Nanobody design against a PIN domain protein

The target is a PIN domain-containing protein from Alphaproteobacteria. Its site is mostly helical and mixes charged side chains with hydrophobic ones.

Target sequence: MNPVLLDTHAWVWATFESRRLSPLARAALSTAESVCLSAISFYEITRKAALGQWPEMVDRLGELPALLVEQQGREIALDGVACRLAGTLAWDHRDPFDRIIAAVALTTAMPLVSADPAFDALRGPYPAFTRLW

Starting nanobody: EVQLVESGGGVVQPGGSLRLSCAASGFTFRLFGMSWVRQAPGKGPEWVSWISSSGSKTFYADSVKGRFTISRDNSKNTLYLQMNSLRPEDTALYYCARDTALKGLIDPGYSSQGTLVTVSS

Backbone model:
Amino acid sequence: MNPVLLDTHAWVWATFESRRLSPLARAALSTAESVCLSAISFYEITRKAALGQWPEMVDRLGELPALLVEQQGREIALDGVACRLAGTLAWDHRDPFDRIIAAVALTTAMPLVSADPAFDALRGPYPAFTRLW
Amino acid sequence: EVQLVESGGGVVQPGGSLRLSCAASGFTFRLFGMSWVRQAPGKGPEWVSWISSSGSKTFYADSVKGRFTISRDNSKNTLYLQMNSLRPEDTALYYCARDTALKGLIDPGYSSQGTLVTVSS
Repeated sequence: MNPVLLDTHAWVWATFESRRLSPLARAALSTAESVCLSAISFYEITRKAALGQWPEMVDRLGELPALLVEQQGREIALDGVACRLAGTLAWDHRDPFDRIIAAVALTTAMPLVSADPAFDALRGPYPAFTRLW
Repeated sequence: EVQLVESGGGVVQPGGSLRLSCAASGFTFRLFGMSWVRQAPGKGPEWVSWISSSGSKTFYADSVKGRFTISRDNSKNTLYLQMNSLRPEDTALYYCARDTALKGLIDPGYSSQGTLVTVSS
């Protein structure tokens, strides 16, 4: 019914290796009104591939973002409000990609599909935040 | 356009073996995990096996574990299913599918017509 936001790994798995998704994540994606991905996830993939930190994605870079379009997914552009929130989240998690993705989830009021339980700490200061996994 | 063409089915006695092939075109085969699915007469689809894009990880339904082996050759854009120790309950239409969890990429046309396996004495 409602749109969902995927974090970067969840989108990669949903696209290329869906057996790695949890049953809950799979159900959420199959029933979502739309599937959304932050533009920052394309940067995260390409940057980590270029740095040698995500070698299995090196051969997949030419498919982005066209695969999201084929999936009928929505790319969420970054704006200054989301970026400012990301920088100031009440969350001691240091990964800038995760902070931006969390801020996008909060500013768009979408549940986040993510395997990373570190996001659960956001529910304290941000009670409406939801992680699906 | 995504195309998947299955072959290798046939009639075989219980305990026999068959090897199924799935030729893929219209997408970058090596980037996607792949599955075999079967549909017995009068039943809904049953997932059989899955293989990761590189071929390094595999999963099997309990009903076929130890008897079936999934493999792929990314240089030939081909997926395989080796079926040993076949039983009458393995009788079904077998087809391959590109593995995705996103409904925009769920394309029934890419799971082709399948190849029929009949196990009977």

All structures and binding outcomes here are computed predictions, not measurements. Numbering runs sequentially along each chain, without an antibody scheme. Each trial makes one mutation in the template, the best nanobody so far, and is compared with it.

Trial 1. What does L31→Y do in CDR1, the first binding loop?

Prediction: It scores below the template. Leucine rests against target F16, D59, R60 and E63, whereas the tyrosine variant cannot be placed reliably. The ring may be too bulky here.

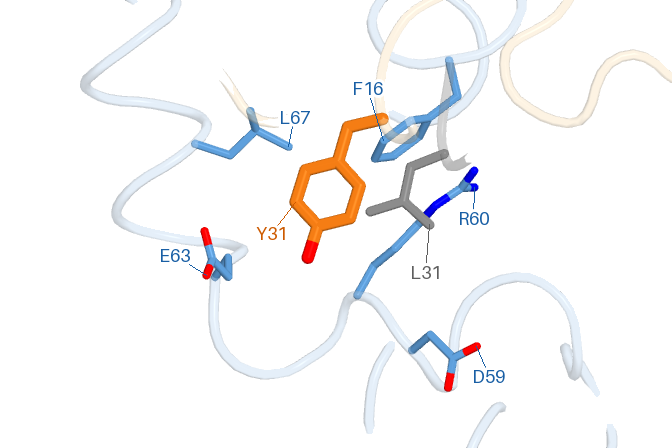
L31→Y near target F16, D59, R60 and E63, with the old side chain gray, the new one orange and target residues blue. Dashes in these pictures mark polar contacts in a single prediction; the text follows the consensus of the predictions, so the two can differ.

Trial 2. How does K57→Q fare in CDR2?

Prediction: It ranks better and becomes the template. Lysine has no steady target contact, and glutamine only grazes target R20. Elsewhere, binder F59 meets target R19, and binder S53 adds a backbone hydrogen bond to target E17. Removing a positive charge near two arginines may ease repulsion.

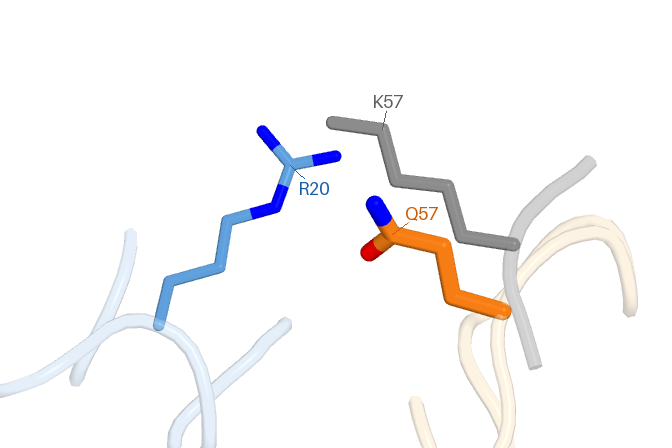
K57→Q beside target R20.

Trial 3. What follows from G33→K in CDR1?

Prediction: The variant ranks far worse. Glycine forms a backbone-to-backbone hydrogen bond with target F16, and with lysine no dependable arrangement emerges. So close an approach probably leaves little room for a long side chain.

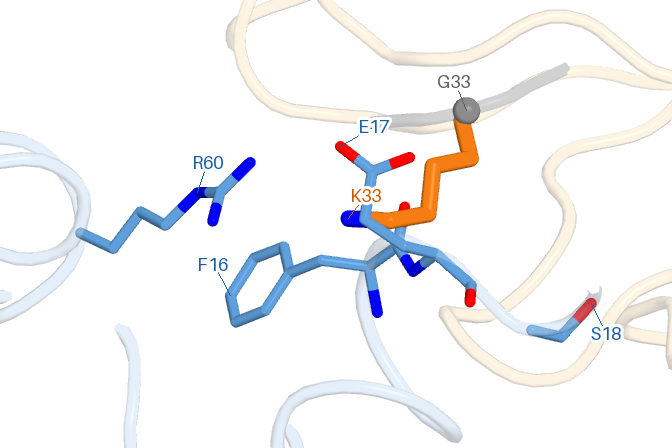
G33→K laid onto the earlier design's pose, near target F16, E17, S18 and R60.

Trial 4. Where does W50→Y, at the start of CDR2, rank?

Prediction: It ranks worse. Tryptophan lies against target E17 and R19. Tyrosine keeps the R19 contact and hydrogen-bonds to E17, but binder R30 and F59 lose their packing against target D59 and R19, respectively. The new bond apparently cannot replace the broader ring.

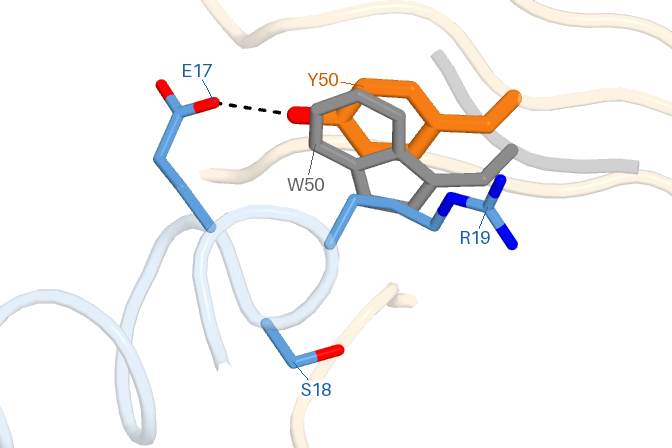
W50→Y with target E17, S18 and R19.

Trial 5. What happens with L31→D in CDR1?

Prediction: The design scores below the template. Leucine's contacts with target D59 and R60 give way to an uncertain placement. Aspartate brings negative charge near target D59 and E63, and together with the tyrosine result, this suggests a preference for a medium-sized nonpolar side chain.

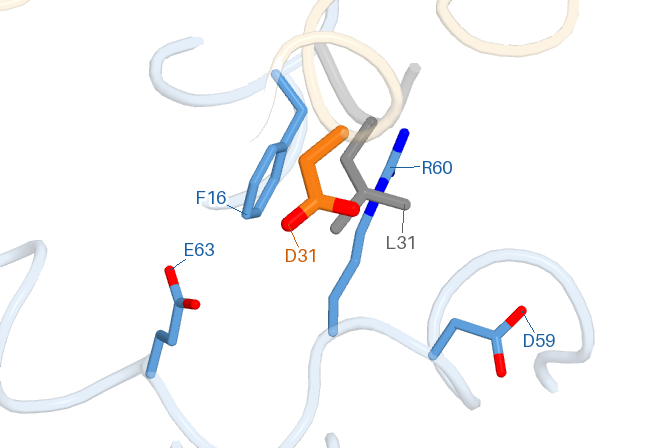
L31→D among target F16, D59, R60 and E63.

Trial 6. How does L102→S in CDR3 compare?

Prediction: It ranks about level, and the template keeps leucine. Leucine touches target L29, V35 and Q71, while serine reaches only Q71. Binder D99 gains hydrogen bonds to the backbone of target S18 and R19, which may offset the lost packing.

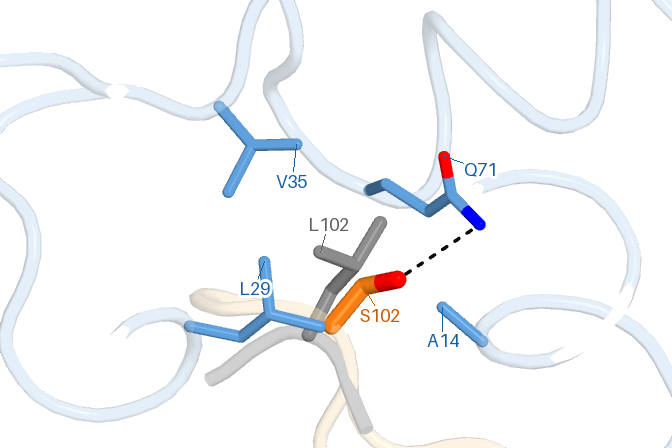
L102→S with target A14, L29, V35 and Q71.

Trial 7. What is the effect of D99→W in CDR3?

Prediction: It scores far below the template. Aspartate hydrogen-bonds to target S18, but the tryptophan variant has no well-defined position on the target. A large ring seems ill suited to this polar spot.

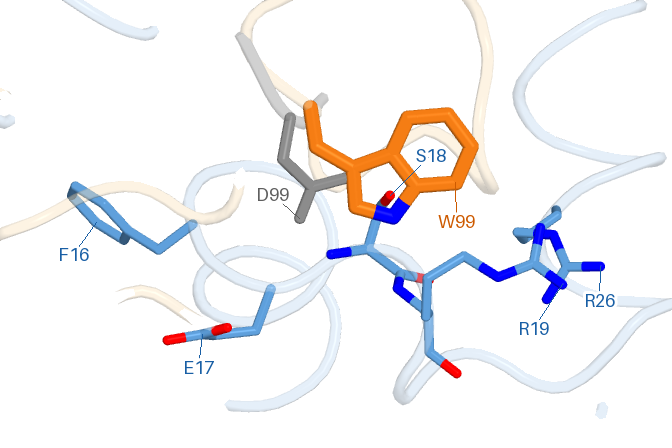
D99→W laid onto the earlier design's pose, near target S18, R19 and R26.

Trial 8. And D99→T, at the same position?

Prediction: This also ranks far worse. The complex is again uncertain, with no reliable counterpart to aspartate's bond with target S18. Threonine is small, so bulk alone cannot explain both results. Negative charge near target R19 and R26 probably matters.

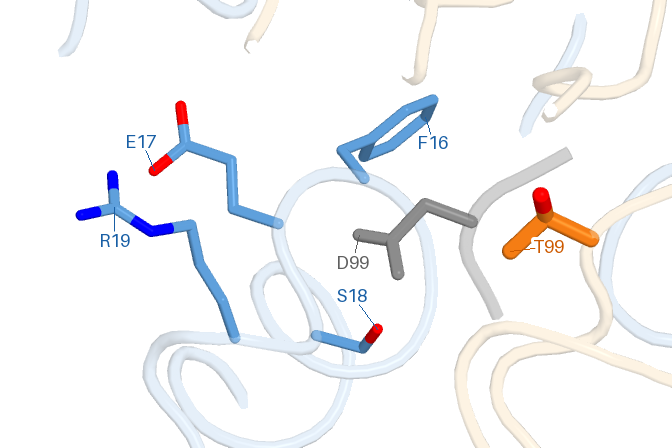
D99→T with target F16, E17, S18 and R19.

Trial 9. What does S53→E do in CDR2?

Prediction: The mutation ranks worse. Serine hydrogen-bonds to target E17 and R60, while the glutamate variant finds no convincing fit. A longer, acidic side chain may crowd this spot and repel E17.

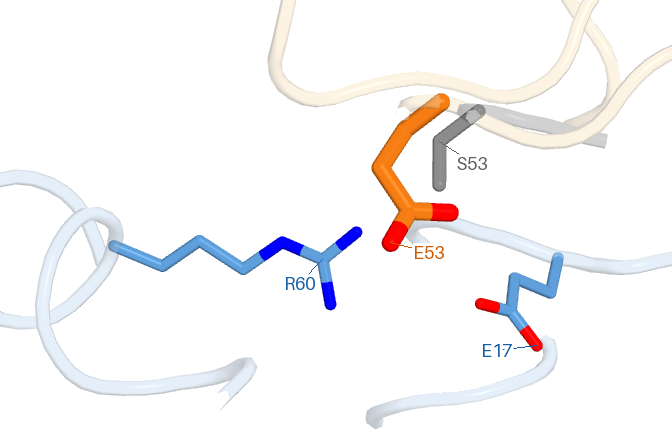
S53→E with target E17 and R60.

Trial 10. How does L102→I fare in CDR3?

Prediction: It scores far above the template and is carried forward. Isoleucine keeps target V35 and Q71 and exchanges target L29 for A14, while binder L31 gains contact with target E63. Since serine roughly matches leucine, the benefit probably comes from isoleucine's shape, branched near the backbone, more than from hydrophobicity alone. These modest contact changes do not fully explain so large a gain.

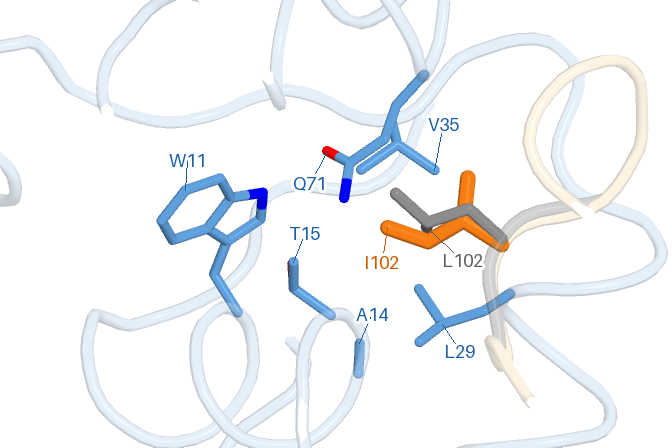
L102→I with target A14, L29, V35 and Q71.

Trial 11. What does G33→K in CDR1 do on this template?

Prediction: It ranks far worse. Lysine forms a salt bridge with target E17, but the backbone bond to target F16 disappears. Binder L31 also loses target F16, and binder R30 loses its salt bridge with target D59. One new charge pair seems poor compensation for unsettling the loop.

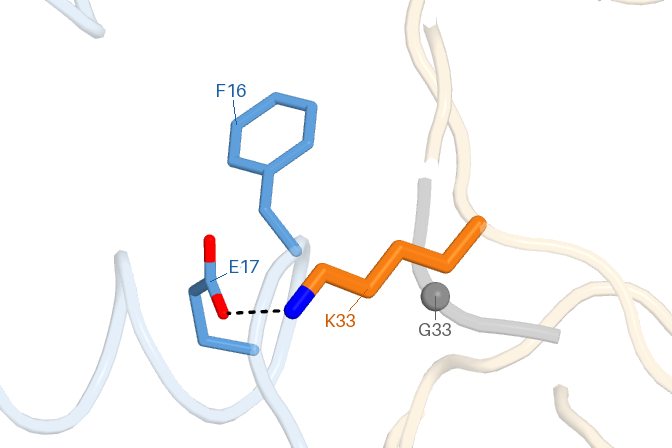
G33→K beside target F16 and E17.

Trial 12. Where does W50→E in CDR2 place the design?

Prediction: It scores below the template. Glutamate still touches target R19 but loses tryptophan's contact with target E17, and binder S53 loses its hydrogen bonds to E17 too. Repulsion between the glutamates may compound the loss of the ring.

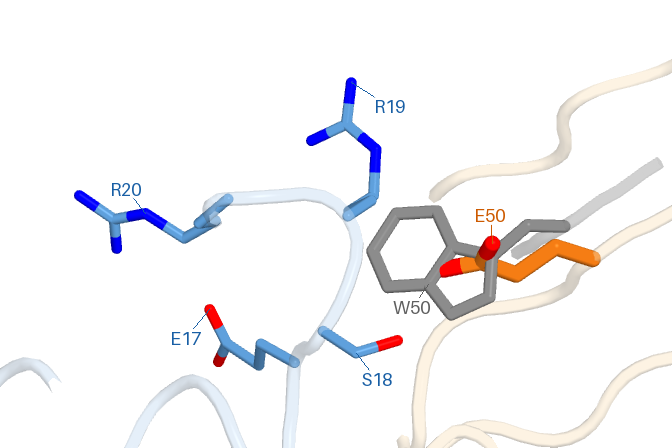
W50→E with target E17, S18, R19 and R20.

Trial 13. What comes of K103→R in CDR3?

Prediction: The design ranks far worse. Lysine hydrogen-bonds to the backbone of target A32, whereas arginine only brushes target E33, Q71 and Q72. Binder D99 also loses salt bridges with target R19 and R26. Despite the conserved charge, arginine's wider tip may shift the loop.

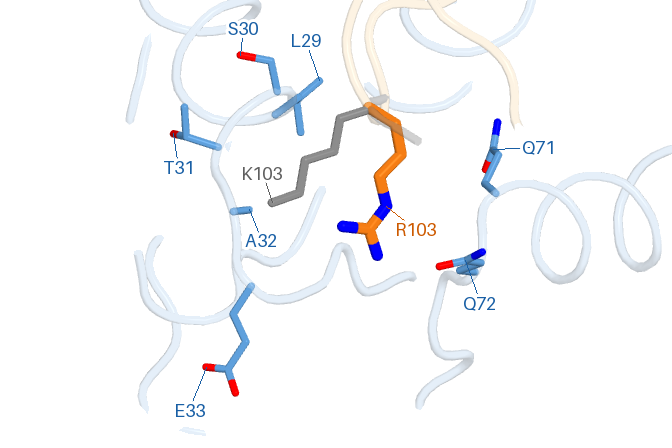
K103→R with target A32, E33, Q71 and Q72.

Trial 14. How does W50→P in CDR2 compare?

Prediction: Proline ranks worse. It keeps target R19 but not E17. Binder W47 loses target R19, and binder D99 trades its salt bridges for additional contacts with target S18. All three replacements at position 50 suggest that tryptophan's broad surface matters.

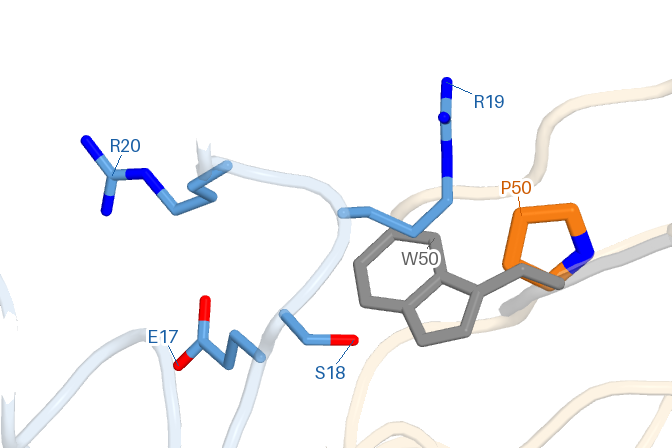
W50→P with target E17, S18, R19 and R20.

Trial 15. What happens with A101→W in CDR3?

Prediction: It scores above the template and is kept. Tryptophan preserves alanine's backbone bond with target A14 and its packing against A14 and L29. It also reaches target V35, hydrogen-bonds to target S30 and makes a backbone hydrogen bond to target Q71. The ring appears to cover a hydrophobic patch more fully, outweighing losses that include the salt bridge between binder D99 and target R19.

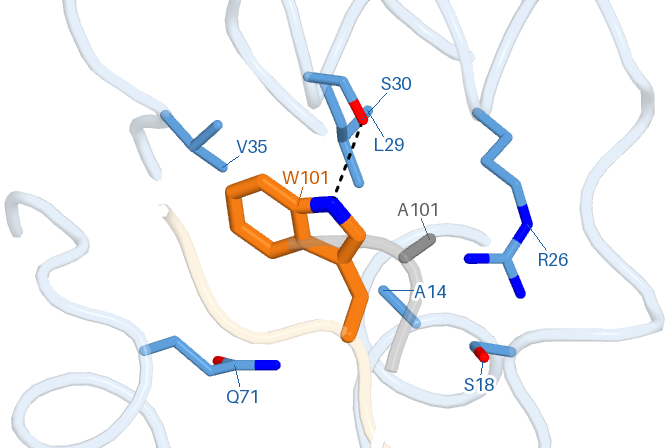
A101→W with target A14, L29, S30, V35 and Q71.

The best design overall carries K57→Q, L102→I and A101→W. It ranks far better than the start, and its interface is predicted with confidence.

Final nanobody: EVQLVESGGGVVQPGGSLRLSCAASGFTFRLFGMSWVRQAPGKGPEWVSWISSSGSQTFYADSVKGRFTISRDNSKNTLYLQMNSLRPEDTALYYCARDTWIKGLIDPGYSSQGTLVTVSS

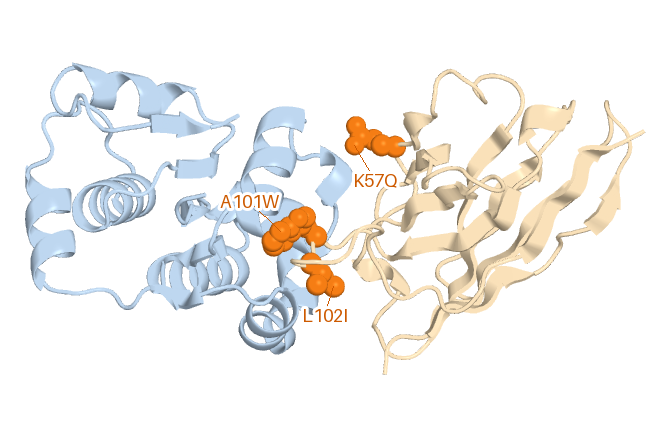
The final complex, with the target pale blue, the binder pale orange and side chains that differ from the start as orange spheres.

Against this target, the predictions favor a binder that lies closely along target A14 to R19. On the binder, that means medium-sized nonpolar L31, glycine at 33 for backbone pairing, broad aromatic W50, small polar S53 and acidic D99. Neutral glutamine is preferred to lysine at 57, where it finally hydrogen-bonds to target R20. Binder R30 and R98 add salt bridges with target D59 and E70, though neither is varied here.

Further along CDR3, the predictions favor tryptophan at 101 over the patch formed by target A14, L29 and V35, isoleucine at 102, which ends up against target E70 and Q71, and lysine at 103 to bond with the target backbone. They disfavor tyrosine at 31, lysine at 33, acidic side chains at 31, 50 or 53, smaller replacements for W50, loss of the aspartate at 99, and even the conservative change to arginine at 103.